Editing a minibinder against a Panagrolaimus NR LBD domain-containing protein

The target was an NR LBD domain-containing protein from an unclassified Panagrolaimus, possibly just one domain of it.

Target sequence: MDHTDMEEALAVLAGFPFFAELSEIDKMALFNRFWMPFSLLERIYDTLNTLDSASTMDGDFIVLQNGSVFDLNGLLKASNPTILEKTAFEAWHMLVPLMKKIEPHCLEVMYIFCCILWNTSYLDSPISKDGEEVIRRGRLIIHKEMREFYDYDEIQWERIYALRHVLIQTEKCVEEYKKAN

Starting binder sequence: MKKSKSYLERLLQYFKLIKSVRYISSSEPSERRKEEAQKAYDEIVDFIEENGDDLSEEALEILYRLLDRLEKILS

Backbone model:
């Protein structure tokens, strides 16, 4: 993901309610962790929305930021993949089936993105107590918004657990990628 | 009953606007491209009007840069 795209997204997010209340240190701690899992999941979501489900049934294609289509299996067969390319391929193969099964609505994807952004796990330094309170209020708001989105239907609410599973797996994939360098 | 866009809806609107401008900017010049650019321009103006009081100067600056990109396409 291009750093310029990340910077633009972060600047507007930093200007939204809740984030505008955070200290600069707290904002940076969250943003530095956010971009990699966000980039991976956004690429998968954009790919699935761009390509017909039938044409992506094995999850071997990726839509790049410029809209071009990239065949991951062709890459691995045609060249000697680096450790990073193999790790990215493994992450893609883990996450695409989960996303296809859910077929998330765009608001459900925004919910996942907020959960990634407000995830205080894996931070190099803890955020402030005031920052934790801001995040707690934000989490309550998006939780309520998802309840309203599902029209308070308990069966549809089960989708939240699937979305959070995607989030957990995305974070795991990013941690494995970081270990591979 | 007051009806304003939710936090998640506003976030979605922002991401859609960013993607639209990038897609339009990478497209070949055409009358269709200009039509899409005018639509995106109007949507960004509406977004600023609806959300500007809640947005930081830095966020507004980015939105104005998007409008500048679209103006070049429309000229």
């Amino acid at each position: 993901m291009d750093h310029t795209d990340m910077e633009e997204a972060l600047a507007v997010l930093a200007g939204f309610p809740f984030f505008a209340e955070l200290s600069e240190i707290d904002k940076m701690a969250l943003f530095n962790r956010f971009w990699m899992p966000f980039s991976l999941l956004e690429r998968i979501y954009d790919t699935l929305n761009t390509l017909d489900s039938a044409s992506t049934m094995d999850g071997d294609f990726i839509v790049l930021q410029n809209g071009s289509v990239f065949d991951l299996n062709g890459l691995l067969k045609a060249s000697n993949p680096t450790i990073l390319e193999k790790t990215a391929f493994e992450a893609w193969h883990m996450l695409v089936p989960l996303m296809k099964k859910i077929e998330p609505h765009c608001l459900e994807v925004m919910y996942i993105f907020c959960c990634i952004l407000w995830n205080t796990s894996y931070l190099d330094s803890p955020i402030s107590k005031d920052g934790e309170e801001v995040i707690r209020r934000g989490r309550l708001i998006i939780h309520k918004e998802m309840r309203e989105f599902y029209d308070y239907d308990e069966i549809q609410w089960e989708r939240i657990y699937a979305l959070r599973h995607v989030l957990i797996q995305t974070e795991k994939c990013v941690e494995e990628y970081k270990k591979a360098n | 009953m007051k009806k304003s866009k939710s936090y998640l809806e506003r976030l979605l609107q922002y991401f859609k606007l960013i993607k639209s401008v990038r897609y339009i900017s990478s497209s070949e010049p055409s009358e269709r491209r200009k039509e899409e650019a005018q639509k995106a321009y109007d949507e960004i103006v509406d977004f600023i009007e609806e959300n500007g009081d809640d947005l930081s100067e830095e966020a507004l600056e980015i939105l104005y840069r998007l409008l500048d990109r679209l103006e070049k396409i429309l000229s």

All structures and binding effects described here were inferred by computation, and none was observed in an experiment.

Mutant 1. Ile18Val shortened a side chain in the binder's first helix that had no steady contact with the target. The predicted verdict was an equivalent binder, so the starting design remained the running best. Val18 touched the target's Ala9, and the binder's Phe15 reached the target's Phe113. Removing a methyl group from a barely engaged residue probably changed too little to matter.

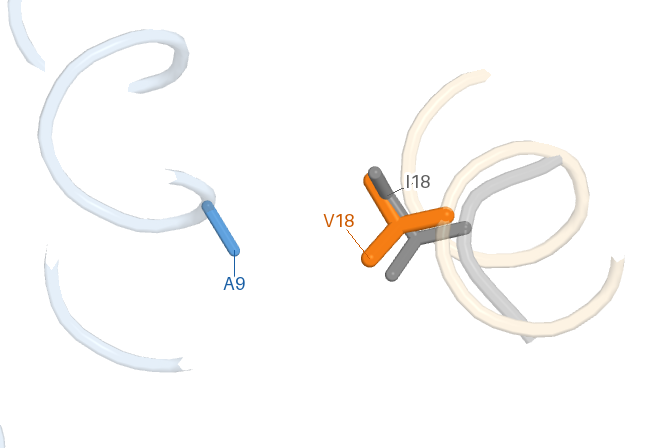
Ile18Val beside the target's Ala9, with the old side chain in gray, the new one in orange and target residues in blue. In every panel, a dashed line is a polar contact in that particular model; only those that persist from model to model count as bonds in the text.

Mutant 2. Arg10Leu replaced a first-helix arginine that only grazed the target's Phe16 and Pro17. Modeling suggested that the binder gained affinity, and this mutant became the running best. Leu10 made no steady target contact, but the pose shifted. The binder's Leu8 met the target's Leu107, its Leu11 settled against Gly15, and its Tyr14 hydrogen-bonded to the backbone of the target's Ala11. In exchange, binder Tyr7 lost target Trp118 and a hydrogen bond to the Pro17 backbone, and binder Glu9 left Leu107. The benefit was probably indirect, arising from how the whole helix sat.

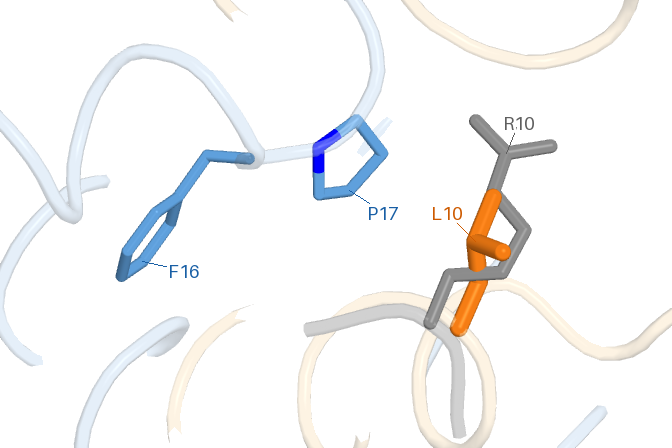
Arg10Leu with the target's Phe16 and Pro17.

Mutant 3. Tyr7Leu removed a first-helix ring that lay against the target's Pro17 and Ile141, while its backbone hydrogen-bonded to Glu145. The edit left the binder's predicted hold looser than that of the running best and was dropped. Leu7 kept the backbone bond but leaned on the target's Trp118 instead. The pose shifted, and the binder's Leu11 and Tyr14 lost their contacts with the target's Gly15 and Ala11. Leucine probably could not span the surface that the broad ring had covered.

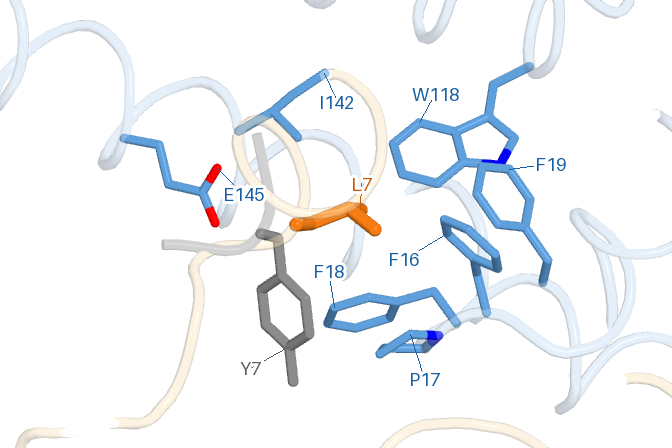
Tyr7Leu among target residues including Pro17, Phe18, Trp118 and Glu145.

Mutant 4. Ser6Thr added a methyl group in the loop just before the binder's first helix, where serine touched and hydrogen-bonded to the target's Glu145. Engagement with the target likely faded in the model, and serine stayed. Thr6 still touched Glu145 but lost the hydrogen bond, and a distant salt bridge from binder Glu58 to target Lys27 also disappeared. Both side chains carry a hydroxyl, so threonine's branching may have made it harder to aim that group at the carboxylate.

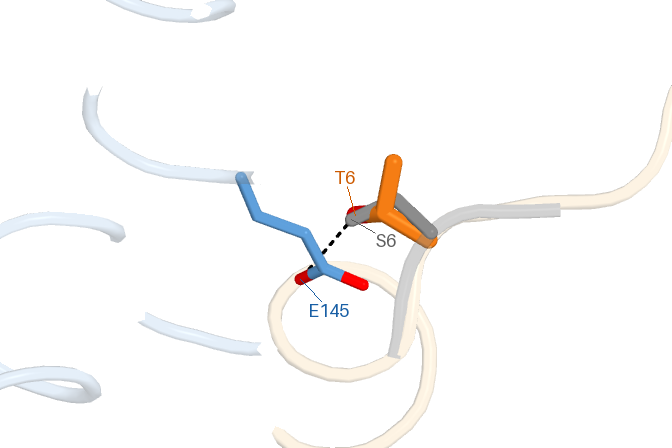
Ser6Thr next to the target's Glu145.

Mutant 5. Glu9Thr altered a first-helix residue that merely brushed the target's Leu107. The predicted verdict was a severely impaired binder, and the edit was discarded. Thr9 brushed Leu107 too, so local contacts did not explain the loss. Elsewhere, the binder's Leu11 left the target's Gly15, and its Tyr14 lost the bond to the target's Ala11. Threonine branches at its beta carbon and suits helices less well than glutamate, which may have unsettled this segment.

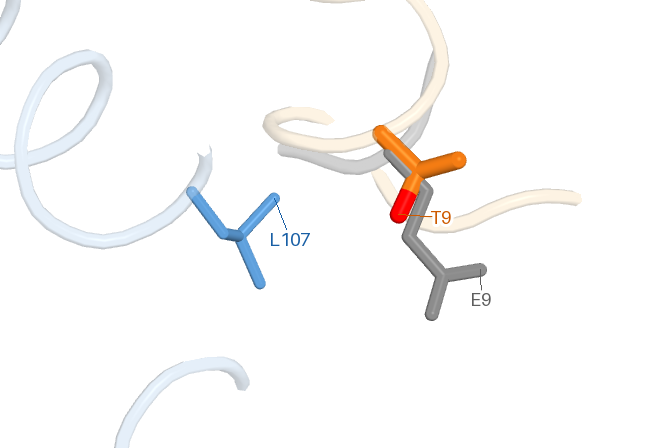
Glu9Thr near the target's Leu107.

Mutant 6. Leu12Met changed a first-helix leucine that rested on the target's Cys106 and Met110. Modeling suggested a large loss of affinity, so the running best stood. Met12 touched the same residues, yet the binder's Leu11 and Tyr14 again came away from the target's Gly15 and Ala11. Methionine is hydrophobic too, but longer and more flexible, so this site may have depended on leucine's particular shape.

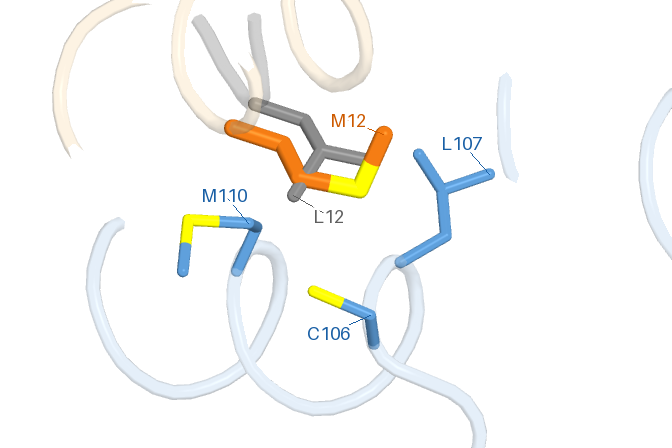
Leu12Met with the target's Cys106, Leu107 and Met110.

Mutant 7. Leu8Lys changed a first-helix leucine nestled among the target's Leu107, Met110, Tyr111, Ile142, Glu145 and Met146, with its backbone hydrogen-bonded to Glu145. The predicted hold was far looser than that of the running best, and the edit was rejected. The binder could not be placed reliably, so no new contacts could be read. Burying a charged group in a mostly hydrophobic pocket means stripping away its water, a cost that the nearby Glu145 apparently could not repay.

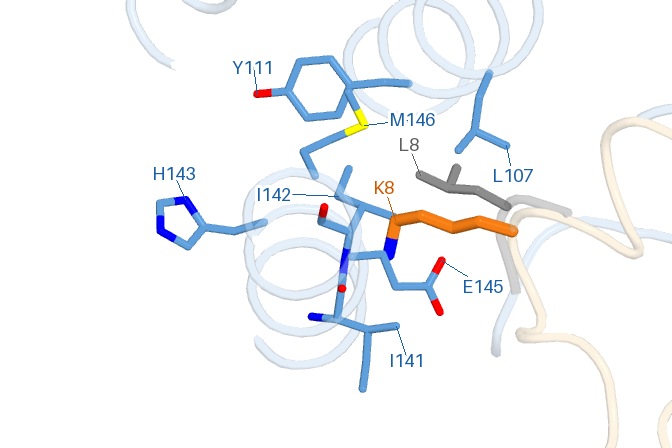
Leu8Lys laid onto the earlier design's pose, with target residues including Leu107, Tyr111, Ile142, Glu145 and Met146.

Mutant 8. Tyr23Val replaced a ring far along the binder's first helix that lay over the target's Gly67. Predicted engagement fell sharply, and tyrosine was retained. Val23 made only glancing contact with the target's Gln65, and the binder's Leu11 and Tyr14 lost their places at Gly15 and Ala11 of the target. Glycine leaves backbone exposed for a flat ring to cover, and valine was probably too short to reach it.

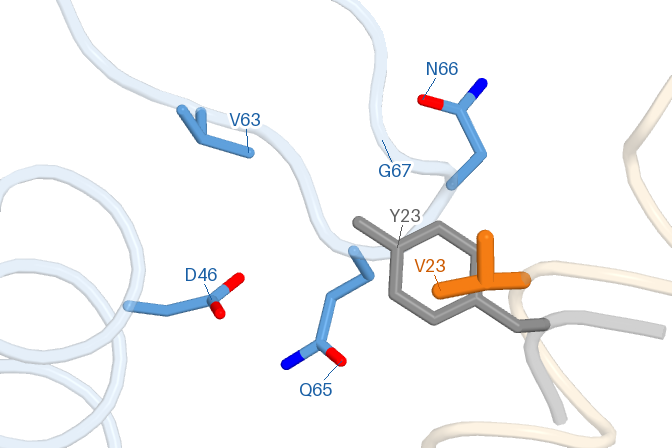
Tyr23Val near target residues including Gln65, Asn66 and Gly67.

Mutant 9. Leu8Gln returned to the binder leucine seated in the target pocket lined by Leu107, Met110, Tyr111, Ile142 and Met146. The predicted verdict was a greatly impaired binder, leaving the running best in place. Gln8 kept Met110, Ile142 and the backbone bond to Glu145, but lost the rest of the pocket as the pose shifted. Since a neutral amide fared poorly, as lysine had, the pocket seemed to disfavor polar groups whether charged or not.

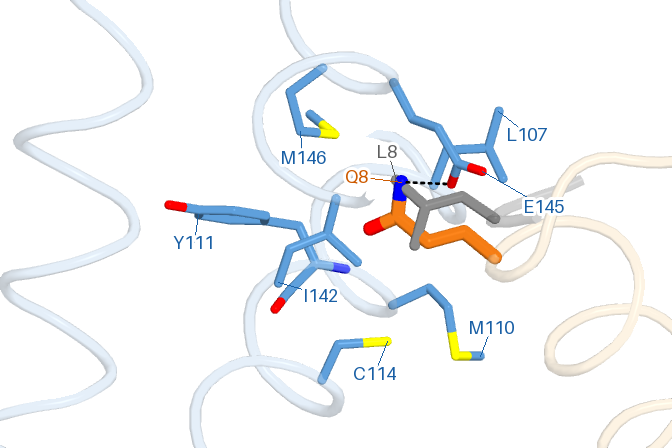
Leu8Gln among target residues including Leu107, Met110, Tyr111, Ile142 and Met146.

Mutant 10. Lys3Glu reversed a charge in the binder's opening loop, at a residue with no steady target contact. Modeling suggested that the binder retained its affinity, and the edit was not carried forward. Glu3 also stayed clear of the target, although binder Glu9 picked up target Leu107 and binder Tyr23 picked up target Asn66. The position probably faced solvent, where either charge was comfortable.

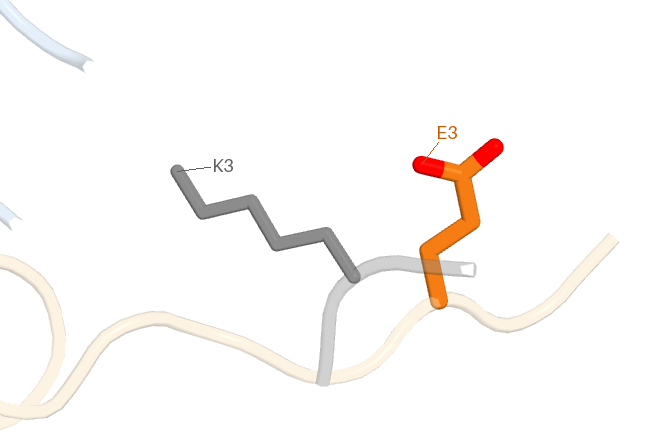
Lys3Glu with the old binder laid onto the new pose and no target residue close enough to be drawn.

Mutant 11. Ile62Leu moved a side-chain branch in the binder's third helix, where isoleucine pressed against the target's Ala11. The edit left the predicted hold looser, so isoleucine stayed. Leu62 only skimmed the target's Glu8, Ala11 and Val12, and the binder's Tyr14 lost its bond to the Ala11 backbone. Isoleucine carries its bulk nearer the main chain, which may have fitted better against so small a partner.

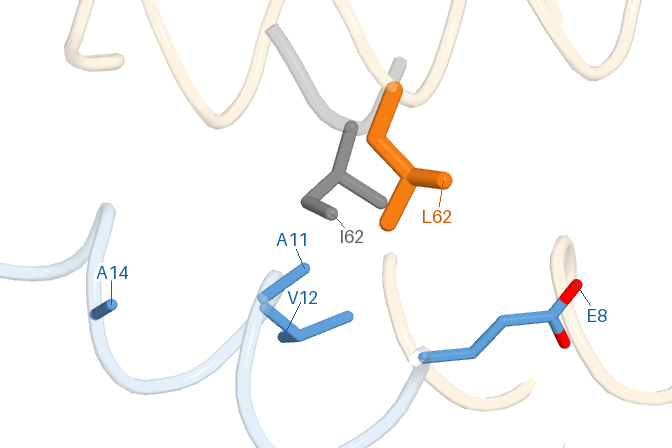
Ile62Leu with the target's Glu8, Ala11, Val12 and Ala14.

Mutant 12. Glu58His replaced a third-helix glutamate that formed a salt bridge with the target's Lys27 while lying near the like-charged Glu24. Engagement likely faded a great deal in the model, and the edit was set aside. His58 lost the bridge and only grazed the target's Ala14 and Gly15, while the binder's Leu11 and Tyr14 slipped from Gly15 as well. The attraction to Lys27 had probably outweighed any repulsion from Glu24, and a mostly neutral histidine could not replace it.

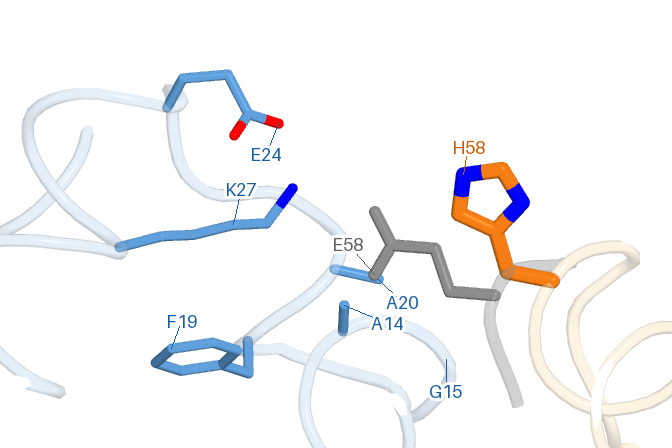
Glu58His near target residues including Ala14, Gly15, Glu24 and Lys27.

Mutant 13. Leu12Ile revisited the binder leucine lying on the target's Cys106 and Met110. The predicted verdict was an impaired binder, though less so than with methionine, and leucine was kept. Ile12 held both contacts and added the target's Leu107, while the binder's Arg22 lost its close fit against target Glu8. The local contacts did not account for the decline. With both hydrophobic substitutes faring worse, leucine's shape and ease in a helix probably mattered.

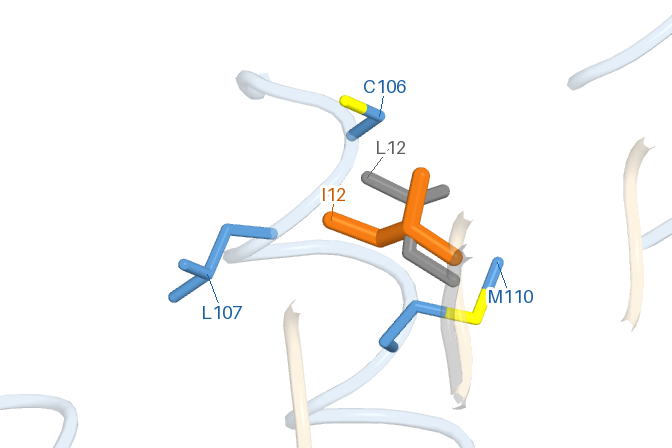
Leu12Ile with the target's Cys106, Leu107 and Met110.

Mutant 14. Arg22His replaced a first-helix arginine that formed a salt bridge with the target's Glu8, hydrogen-bonded to Gln65 and sat near the like-charged Arg43. Modeling suggested essentially unchanged affinity, so the running best stayed. His22 kept the contact and hydrogen bond with Gln65 but was no longer near Glu8 or Arg43. Losing an attraction and a repulsion together may have roughly balanced out.

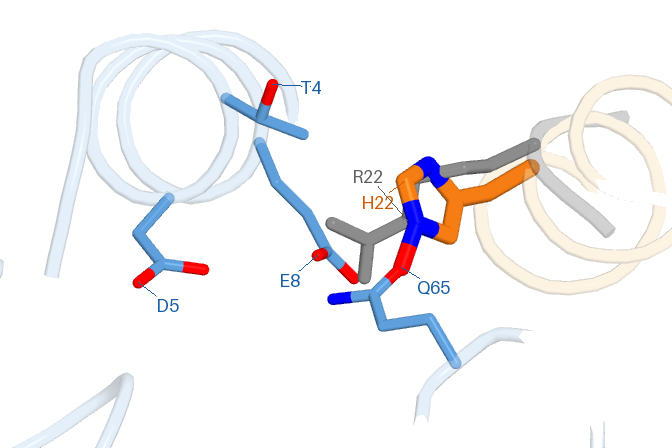
Arg22His with the target's Thr4, Asp5, Glu8 and Gln65.

Mutant 15. Phe15Tyr added a hydroxyl to a first-helix ring surrounded by the target's Val12, Phe38, Glu42, Met110 and Phe113. The edit left the predicted hold tighter, and this mutant became the running best. Tyr15 lost Phe38 but kept the other neighbors and hydrogen-bonded to Glu42. The binder's Tyr7 also gained contact with target Glu145, and its Lys19 hydrogen-bonded to target Gln65. Tyrosine probably suited a hydrophobic site with an acidic edge, filling it with the ring while offering the carboxylate a partner.

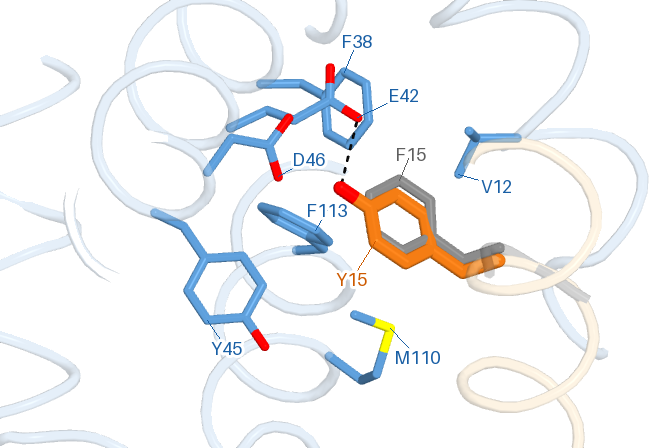
Phe15Tyr among target residues including Val12, Phe38, Glu42, Met110 and Phe113.

The overall best design carried Arg10Leu and Phe15Tyr. It was predicted to bind far better than the starting design, and its interface was modeled with confidence.

Final binder sequence: MKKSKSYLELLLQYYKLIKSVRYISSSEPSERRKEEAQKAYDEIVDFIEENGDDLSEEALEILYRLLDRLEKILS

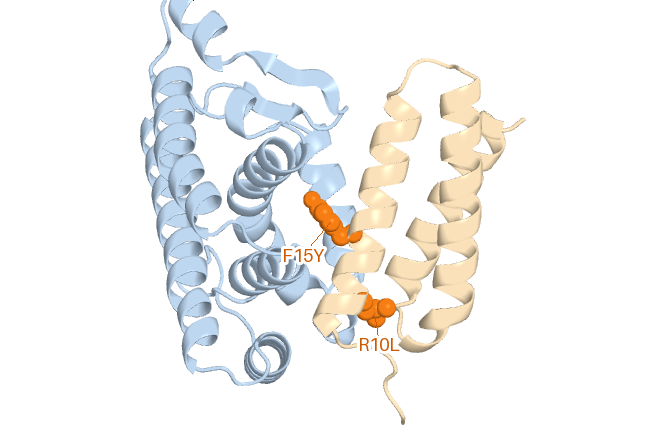
The whole final complex, with the target in pale blue, the binder in pale orange and the side chains that differ from the start as orange spheres.

For this target, the predictions favored a helix presenting well-fitted hydrophobic side chains. At binder position 8, they favored leucine in the target pocket around Met110, Tyr111 and Ile142, with a backbone hydrogen bond to Glu145. They preferred leucine at 12 against the target's Cys106 and Met110, and tyrosine at 7, 15 and 23, facing the target's Pro17, Glu42 and Gly67 respectively. Serine at 6, glutamate at 9 and leucine at 10 were also preferred, the last two with little direct contact. In the binder's third helix, the predictions favored glutamate at 58 for the target's Lys27 and isoleucine at 62 for its Ala11.

The binder's Leu11 and Tyr14 were never edited, but their contacts with the target's Gly15 and Ala11 vanished in many mutants predicted to be weaker, suggesting that they marked a favorable seating. Binder positions 3, 18 and 22 tolerated the edits tried. The predictions argued against polar side chains at 8, smaller aliphatic replacements for the rings at 7 and 23, and removing the charge at 58. They also warned against assuming that similar residues are interchangeable at 6, 12 or 62.